Side-chain changes in a minibinder against a Pseudomonadota endonuclease

The starting design was a 64-residue minibinder, modelled with one of its strands paired to a strand of the target, an endonuclease from Pseudomonadota.

Target sequence: MTKVPAVYIMASRRNGTIYVGVTSDLPGRAWQHRDGIVQGFTKRYGCKLLVWFERHETMESAIMREKQIKAGNRKAKLALIEADNSTWRDLFEEIAQ

Starting design: MEEEIFIINGNELAIIRDENIIEVGPPGSPFVELLVPDPSITPESFFEEHREDIEEYLEQELED

Predicted structure:
Amino acid sequence: MTKVPAVYIMASRRNGTIYVGVTSDLPGRAWQHRDGIVQGFTKRYGCKLLVWFERHETMESAIMREKQIKAGNRKAKLALIEADNSTWRDLFEEIAQ
Amino acid sequence: MEEEIFIINGNELAIIRDENIIEVGPPGSPFVELLVPDPSITPESFFEEHREDIEEYLEQELED
Repeated sequence: MTKVPAVYIMASRRNGTIYVGVTSDLPGRAWQHRDGIVQGFTKRYGCKLLVWFERHETMESAIMREKQIKAGNRKAKLALIEADNSTWRDLFEEIAQ
Repeated sequence: MEEEIFIINGNELAIIRDENIIEVGPPGSPFVELLVPDPSITPESFFEEHREDIEEYLEQELED
């Protein structure tokens, strides 16, 4: 299976703890968060919902997008999530095909 | 709003608290925004409490 670069946002709940990350393997990384095997803040604060993602052709493009998102304030990050996912639904099933 | 800058292995780490939200990450580029309702937690006490998690994150893989 070909790995697809992506930038993503995990959350604990609507308007809860959020984490912005980038990966070369979104399905694998999202599964790790969902299963609670990623150590640190995301496990400690229960960030198991994949609430937003954006696939990219290259890791370079995904990393640039990640930096842009991280440089924004919280309101901007919430707006990204809510533009396409106003209910903060776990999107994992959409990427786990 | 409270902010502290920490130096970890020669790199800056900012911890910023605004109301119930604590941001953690390189200055201007937080990797996590935590919902922390306890008003007694400051950037300094947060760092002391979570030092190992912060150091582990900074040493963990960066996706290539």

In the binder's fourth strand, F31 and E33 made backbone hydrogen bonds to target V20 and I18, and E33 also formed salt bridges with target R74 and K77. Binder F31, V32 and L34 on that strand, and F46, H50 and I54 on the helix, gathered around target F41. Nearby, binder E49 and D53 paired with the positive charge of target R44.

All structures and outcomes here were computed rather than measured, with each mutation's effect inferred from a predicted complex. Each trial was compared with the reference, meaning the best design up to that point.

1. Put simply, E33S was predicted to make the binder hold the target more tightly, and the variant became the reference. Serine kept the strand's backbone bond to target I18 and traded the salt bridges to R74 and K77 for hydrogen bonds with R74. Binder E23 and L35 also gained contacts with R74, suggesting that serine let this arginine settle against the binder. Elsewhere, binder D53 gained packing against target F41 while L34 lost it, and binder V32 left target Y19.

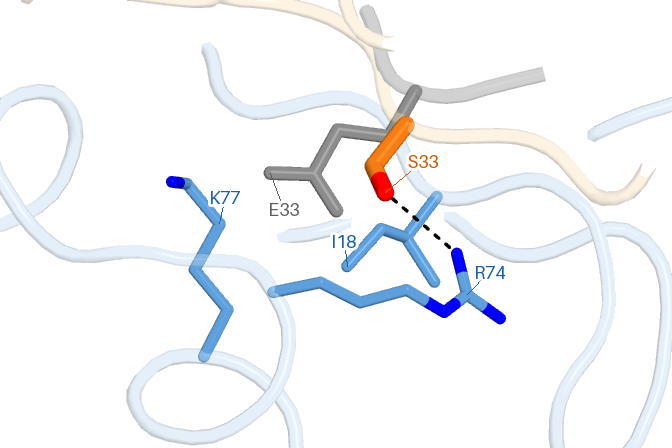
E33S, with the old side chain in gray, the new one in orange, and target I18, R74 and K77 in blue. In every panel, a dashed line is a polar contact in that particular model; a bond that most other predictions lack is treated as absent in the text.

2. Consider L34Q, which greatly worsened predicted binding. In the fourth strand, leucine had rested against target T17 and Y45, whereas the glutamine variant could not be placed reliably on the target. A polar amide was probably a poor substitute for hydrocarbon beside the tyrosine ring.

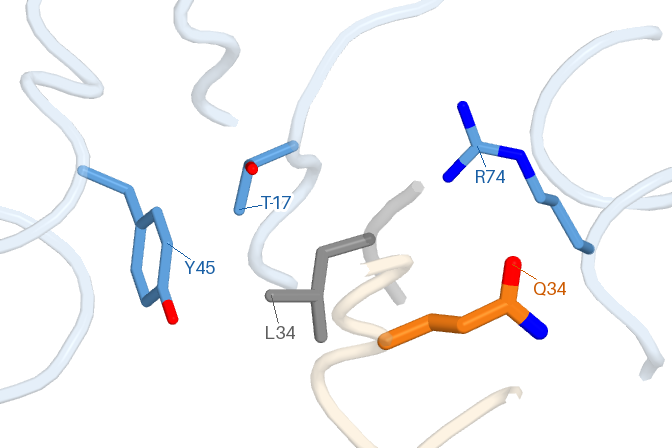
L34Q laid onto the earlier design's pose, with target T17, Y45 and R74.

3. The P30E variant was expected to bind less tightly than the reference. This loop proline had only grazed target K70, G72 and K77, yet glutamate left the binding arrangement uncertain, despite the nearby lysines. Proline's rigidity may have helped shape the entry into the pairing strand.

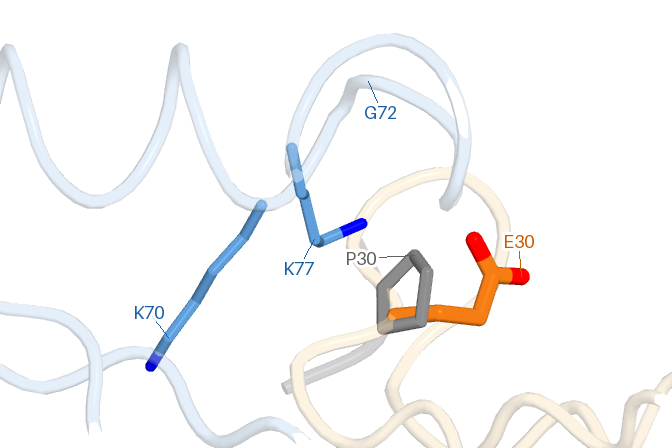
P30E with target K70, G72 and K77.

4. With S33N in place, the binder was modelled as binding far worse. Serine had engaged target I18 and R74, but asparagine gave no dependable complex. Size alone could not explain this, since the longer glutamate had been accommodated; the shape or backbone preferences of asparagine may have suited the strand poorly.

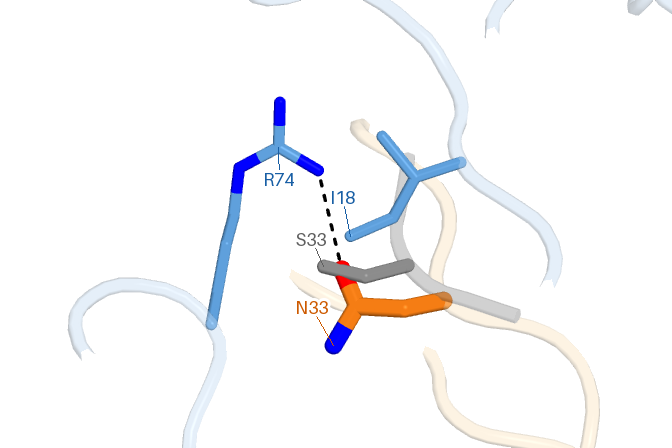
S33N with target I18 and R74.

5. In short, V32Y made the predicted hold on the target much weaker. Valine had leaned from the fourth strand onto target F41, and with tyrosine no clear docking emerged. The large ring probably lacked room among the side chains already surrounding F41.

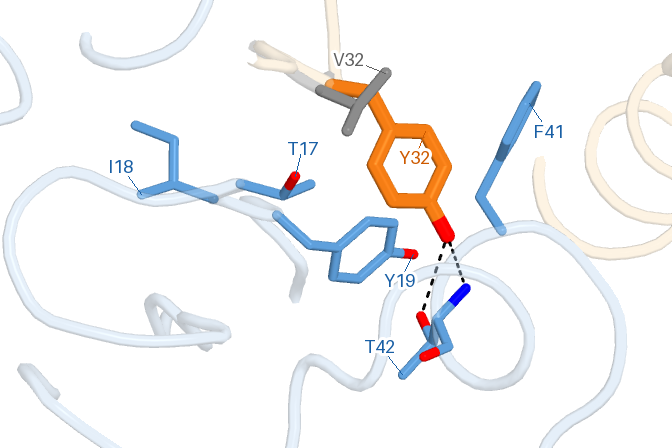
V32Y with target T17, I18, Y19, F41 and T42.

6. Take L34F, which sharply reduced computed binding. Leucine's packing against target T17 and Y45 gave way to a complex too uncertain to interpret. Since both glutamine and phenylalanine fared badly, the site appeared to need leucine's shape as well as its nonpolar character.

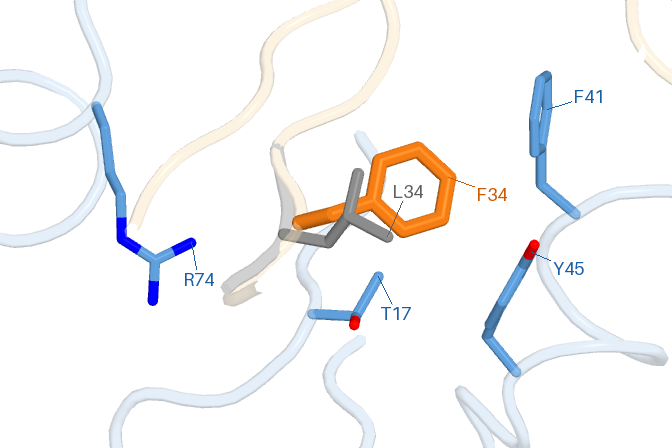
L34F with target T17, F41, Y45 and R74.

7. The D64L variant was predicted to bind more tightly than the reference and replaced it, now carrying E33S/D64L. At the binder's C terminus, aspartate had brushed target V22 and M59, and leucine merely brushed V22. Removing a charged side chain near nonpolar residues may have helped, but such faint contacts did not explain the gain.

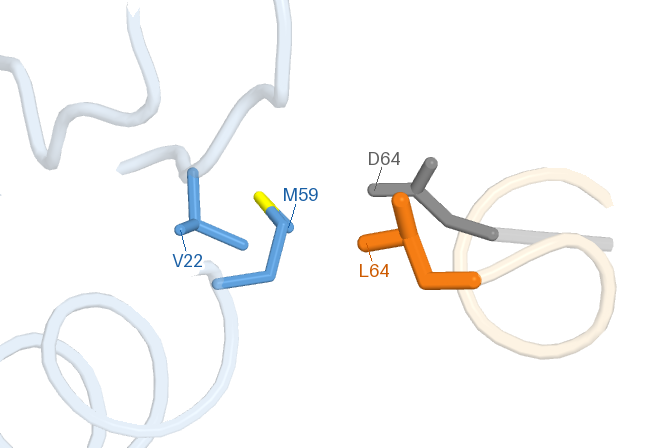
D64L with target V22 and M59.

8. With S29W in place, the binder was expected to bind much more weakly. The loop serine had made only glancing contact with target K70, and the tryptophan variant had no trustworthy placement. The loop leading into the fourth strand perhaps could not accommodate so much bulk.

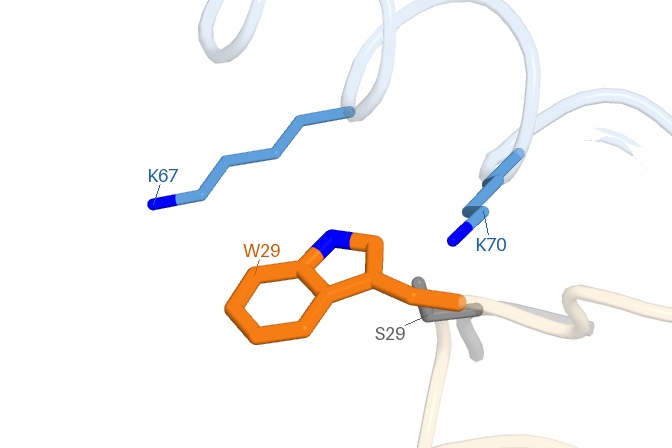
S29W with target K67 and K70.

9. Put simply, L35Q left predicted binding about as before, and the reference kept its leucine. Packing against target R74 was exchanged for a hydrogen bond to the backbone of target N15. One interaction plausibly compensated for the other, so glutamine was tolerated here although it had not been at the adjacent strand position.

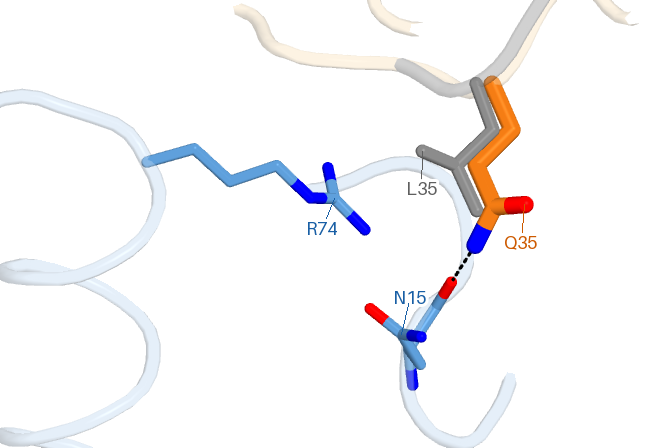
L35Q with target N15 and R74.

10. Consider D53Y, which worsened modelled binding. From the helix, aspartate had lain against target G40 and F41 and formed a salt bridge with R44, whereas tyrosine only packed against R44. Binder E49 also lost its salt bridge and backbone hydrogen bond to that arginine, and binder E23 its bond to target R74. The lost charge pairing probably outweighed the new packing, which included binder Y57 against target G40.

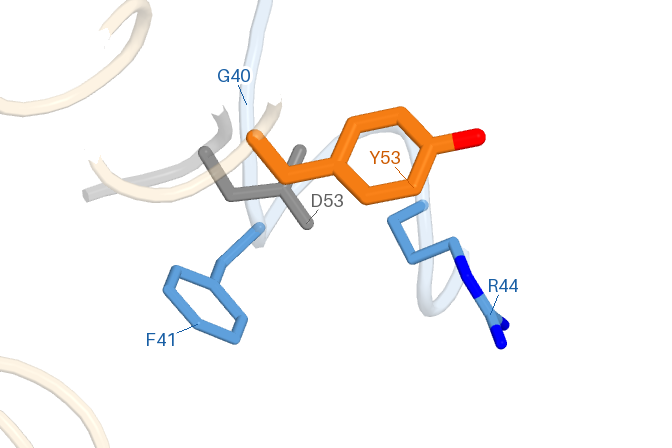
D53Y with target G40, F41 and R44.

11. The E56I variant was expected to bind more tightly, and E33S/E56I/D64L became the reference. Glutamate on the helix had packed against target Q39, while isoleucine covered both Q39 and G40. Glycine leaves its backbone exposed, and a branched nonpolar side chain may have fitted that surface well enough to offset the loss of a hydrogen bond from binder Q60 to the Q39 backbone.

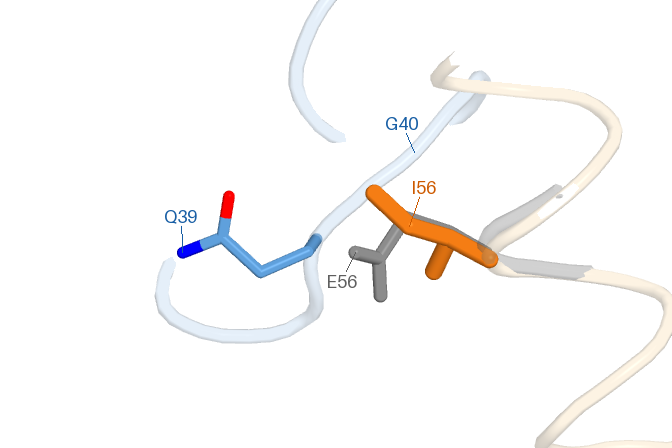
E56I with target Q39 and G40.

12. With E61I in place, the binder was predicted to bind less well. This helix glutamate had formed a salt bridge with target R29, though it also lay near the like charge of target E66. Isoleucine made no lasting contact. The bridge thus seemed worth more than both the relief of repulsion and a new hydrogen bond from binder H50 to target R44.

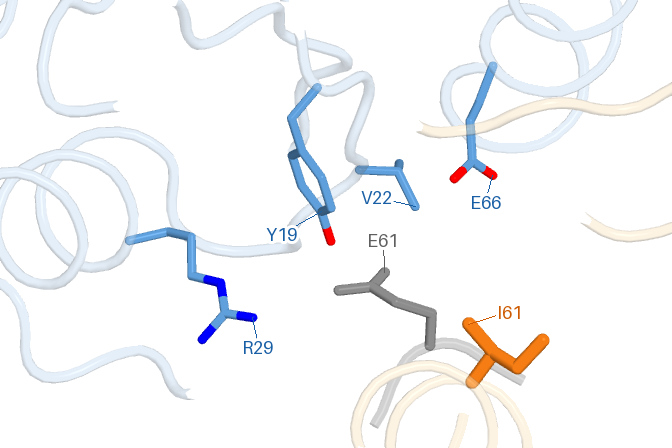
E61I with target Y19, V22, R29 and E66.

13. In brief, V32I loosened the binder's computed grip. Isoleucine kept valine's contact with target F41 and also reached T17, so touching more of the target brought no benefit. Together with the tyrosine result, this suggested a tight space in which even one extra carbon could disturb the paired strands.

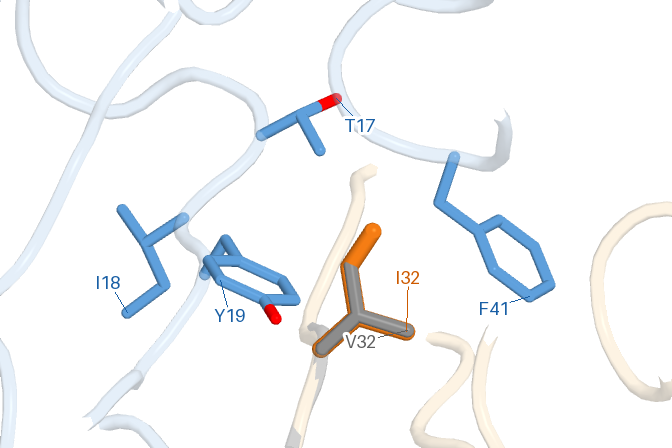
V32I with target T17, I18, Y19 and F41.

14. Take E23F, which lowered predicted binding by a wide margin. In the reference, this third-strand glutamate only skimmed target N73, R74 and K77, and phenylalanine left the binder without a convincing position. Those light contacts did not account for so large a loss, although a negative charge may have been useful near the two basic residues.

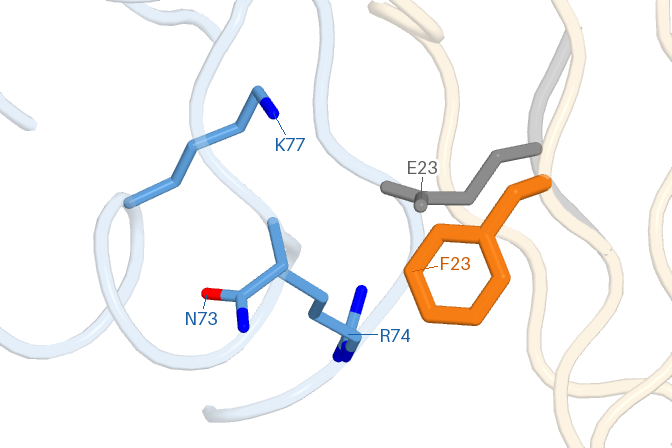
E23F with target N73, R74 and K77.

15. The H50N variant was predicted to bind far less tightly than the reference. Histidine on the helix had nestled against target F41, R44 and Y45 and hydrogen-bonded to Y45. Asparagine kept that bond and added one to R44, but packed only against F41. The ring's broad surface apparently supplied something that neither the extra bond nor new packing of binder D53 against R44 could replace.

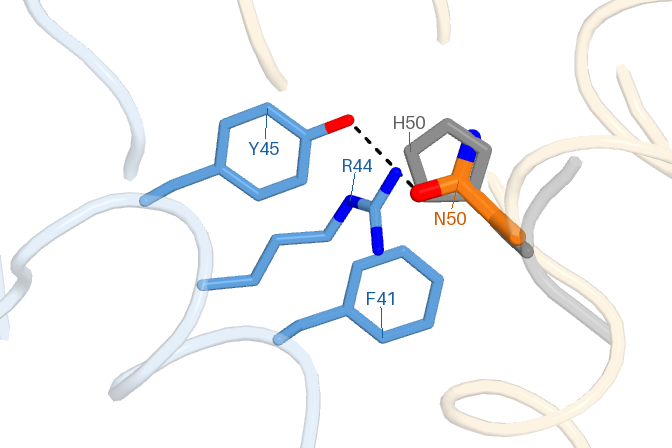
H50N with target F41, R44 and Y45.

16. With Y57Q in place, modelled binding was much poorer. The helix tyrosine had packed against target Y19 and hydrogen-bonded to K70; glutamine instead met target F41 and bonded to its backbone. Among other shifts, binder E61 gained contact with Y19 and binder F31 lost contact with K70. The aromatic ring and its hydroxyl were probably needed to engage Y19 and K70 together.

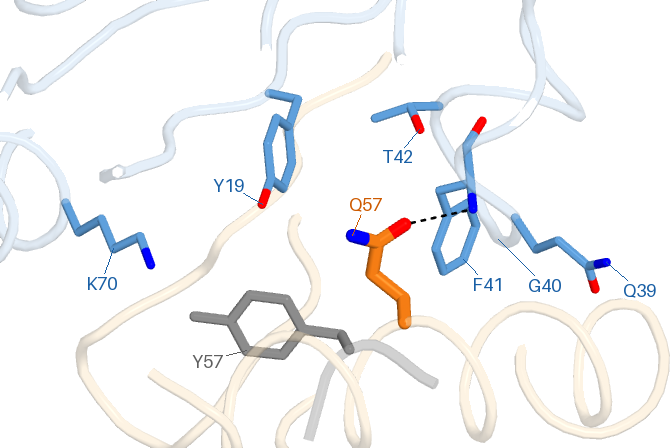
Y57Q with target Y19, Q39, G40, F41, T42 and K70.

17. Put simply, H50R was expected to make the binder stick less tightly. Arginine retained packing with target F41 and R44 and the hydrogen bond to Y45 but, like asparagine, no longer packed against Y45. It also set a positive charge beside R44, and binder E49 lost its salt bridge and backbone hydrogen bond there. Poorer fit and repulsion may both have contributed.

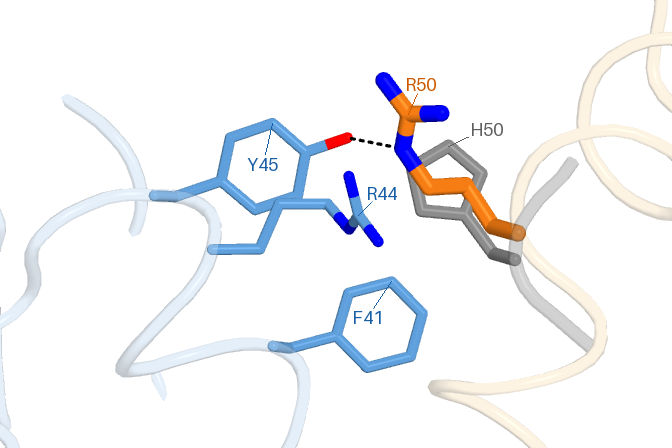
H50R with target F41, R44 and Y45.

18. Consider I56P, which greatly weakened predicted binding. Isoleucine had covered target Q39 and G40, whereas proline held no consistent contact, and neighbouring binder Y57 lost its hydrogen bond to target K70. Proline lacks the backbone amide hydrogen that a helix uses, so it may have distorted this stretch as well as giving up the packing.

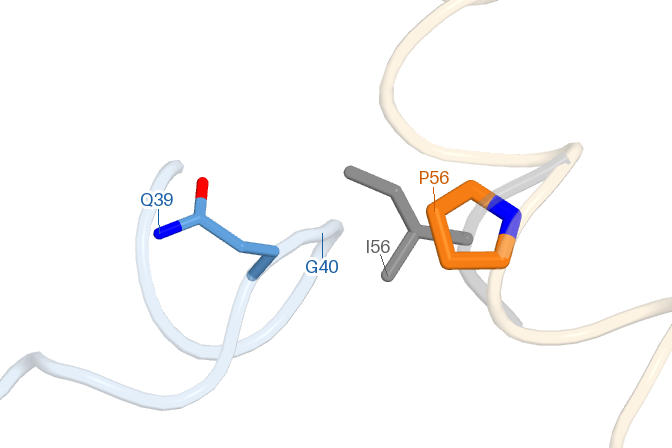
I56P with target Q39 and G40.

19. The L35Y variant was computed to bind less tightly than the reference. Leucine had rested against target R74, while tyrosine only grazed target R13 and N15, and binder E23 took up packing against R74. Unlike glutamine, tyrosine seemed to gain no interaction of its own to make up for the one it lost.

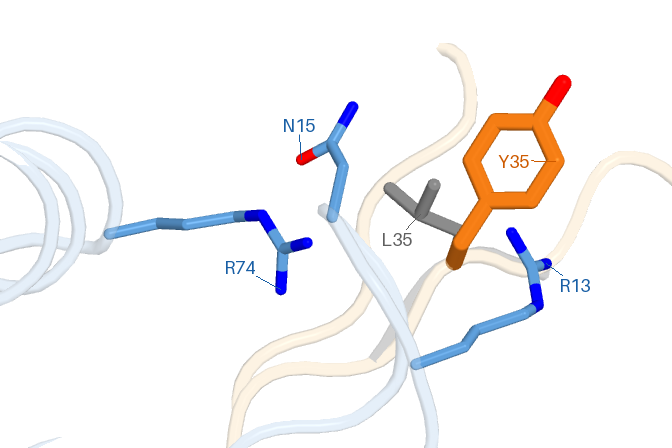
L35Y with target R13, N15 and R74.

The best design overall was E33S/E56I/D64L. It was predicted to bind far better than the starting design, and its interface was modelled with confidence.

Final design: MEEEIFIINGNELAIIRDENIIEVGPPGSPFVSLLVPDPSITPESFFEEHREDIEIYLEQELEL

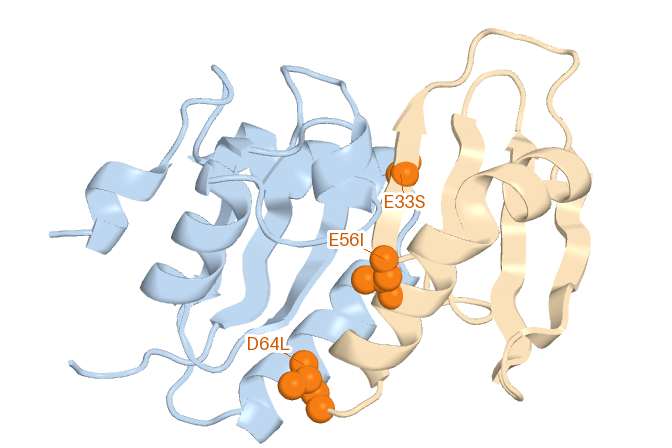
The whole final complex, with the target in pale blue, the binder in pale orange and the side chains that differ from the start as orange spheres.

Against this target, the predictions favored a strand paired through binder F31 and S33 to target V20 and I18, carrying closely fitted side chains. Of those tried, valine suited position 32 beside target F41, serine suited 33 beside R74, and leucine suited 34 beside T17 and Y45. Position 35 accepted either leucine or glutamine.

On the binder's helix, they favored histidine at 50 against target F41, R44 and Y45, isoleucine at 56 over Q39 and G40, and tyrosine at 57 against Y19 and K70. Acidic side chains were preferred where they had a partner, as binder D53 did in target R44 (shared with binder E49) and binder E61 did in target R29. Leucine was preferred to aspartate at 64, for no clear structural reason.

The changes to avoid, according to the predictions, were aromatic rings at binder positions 32, 34 and 35, extra bulk at 32, amides at 33, 34, 50 and 57, a positive charge beside target R44, and proline at 56 in the helix. Binder E23, S29 and P30 were also best kept, since light contact with the target did not make a position safe to change.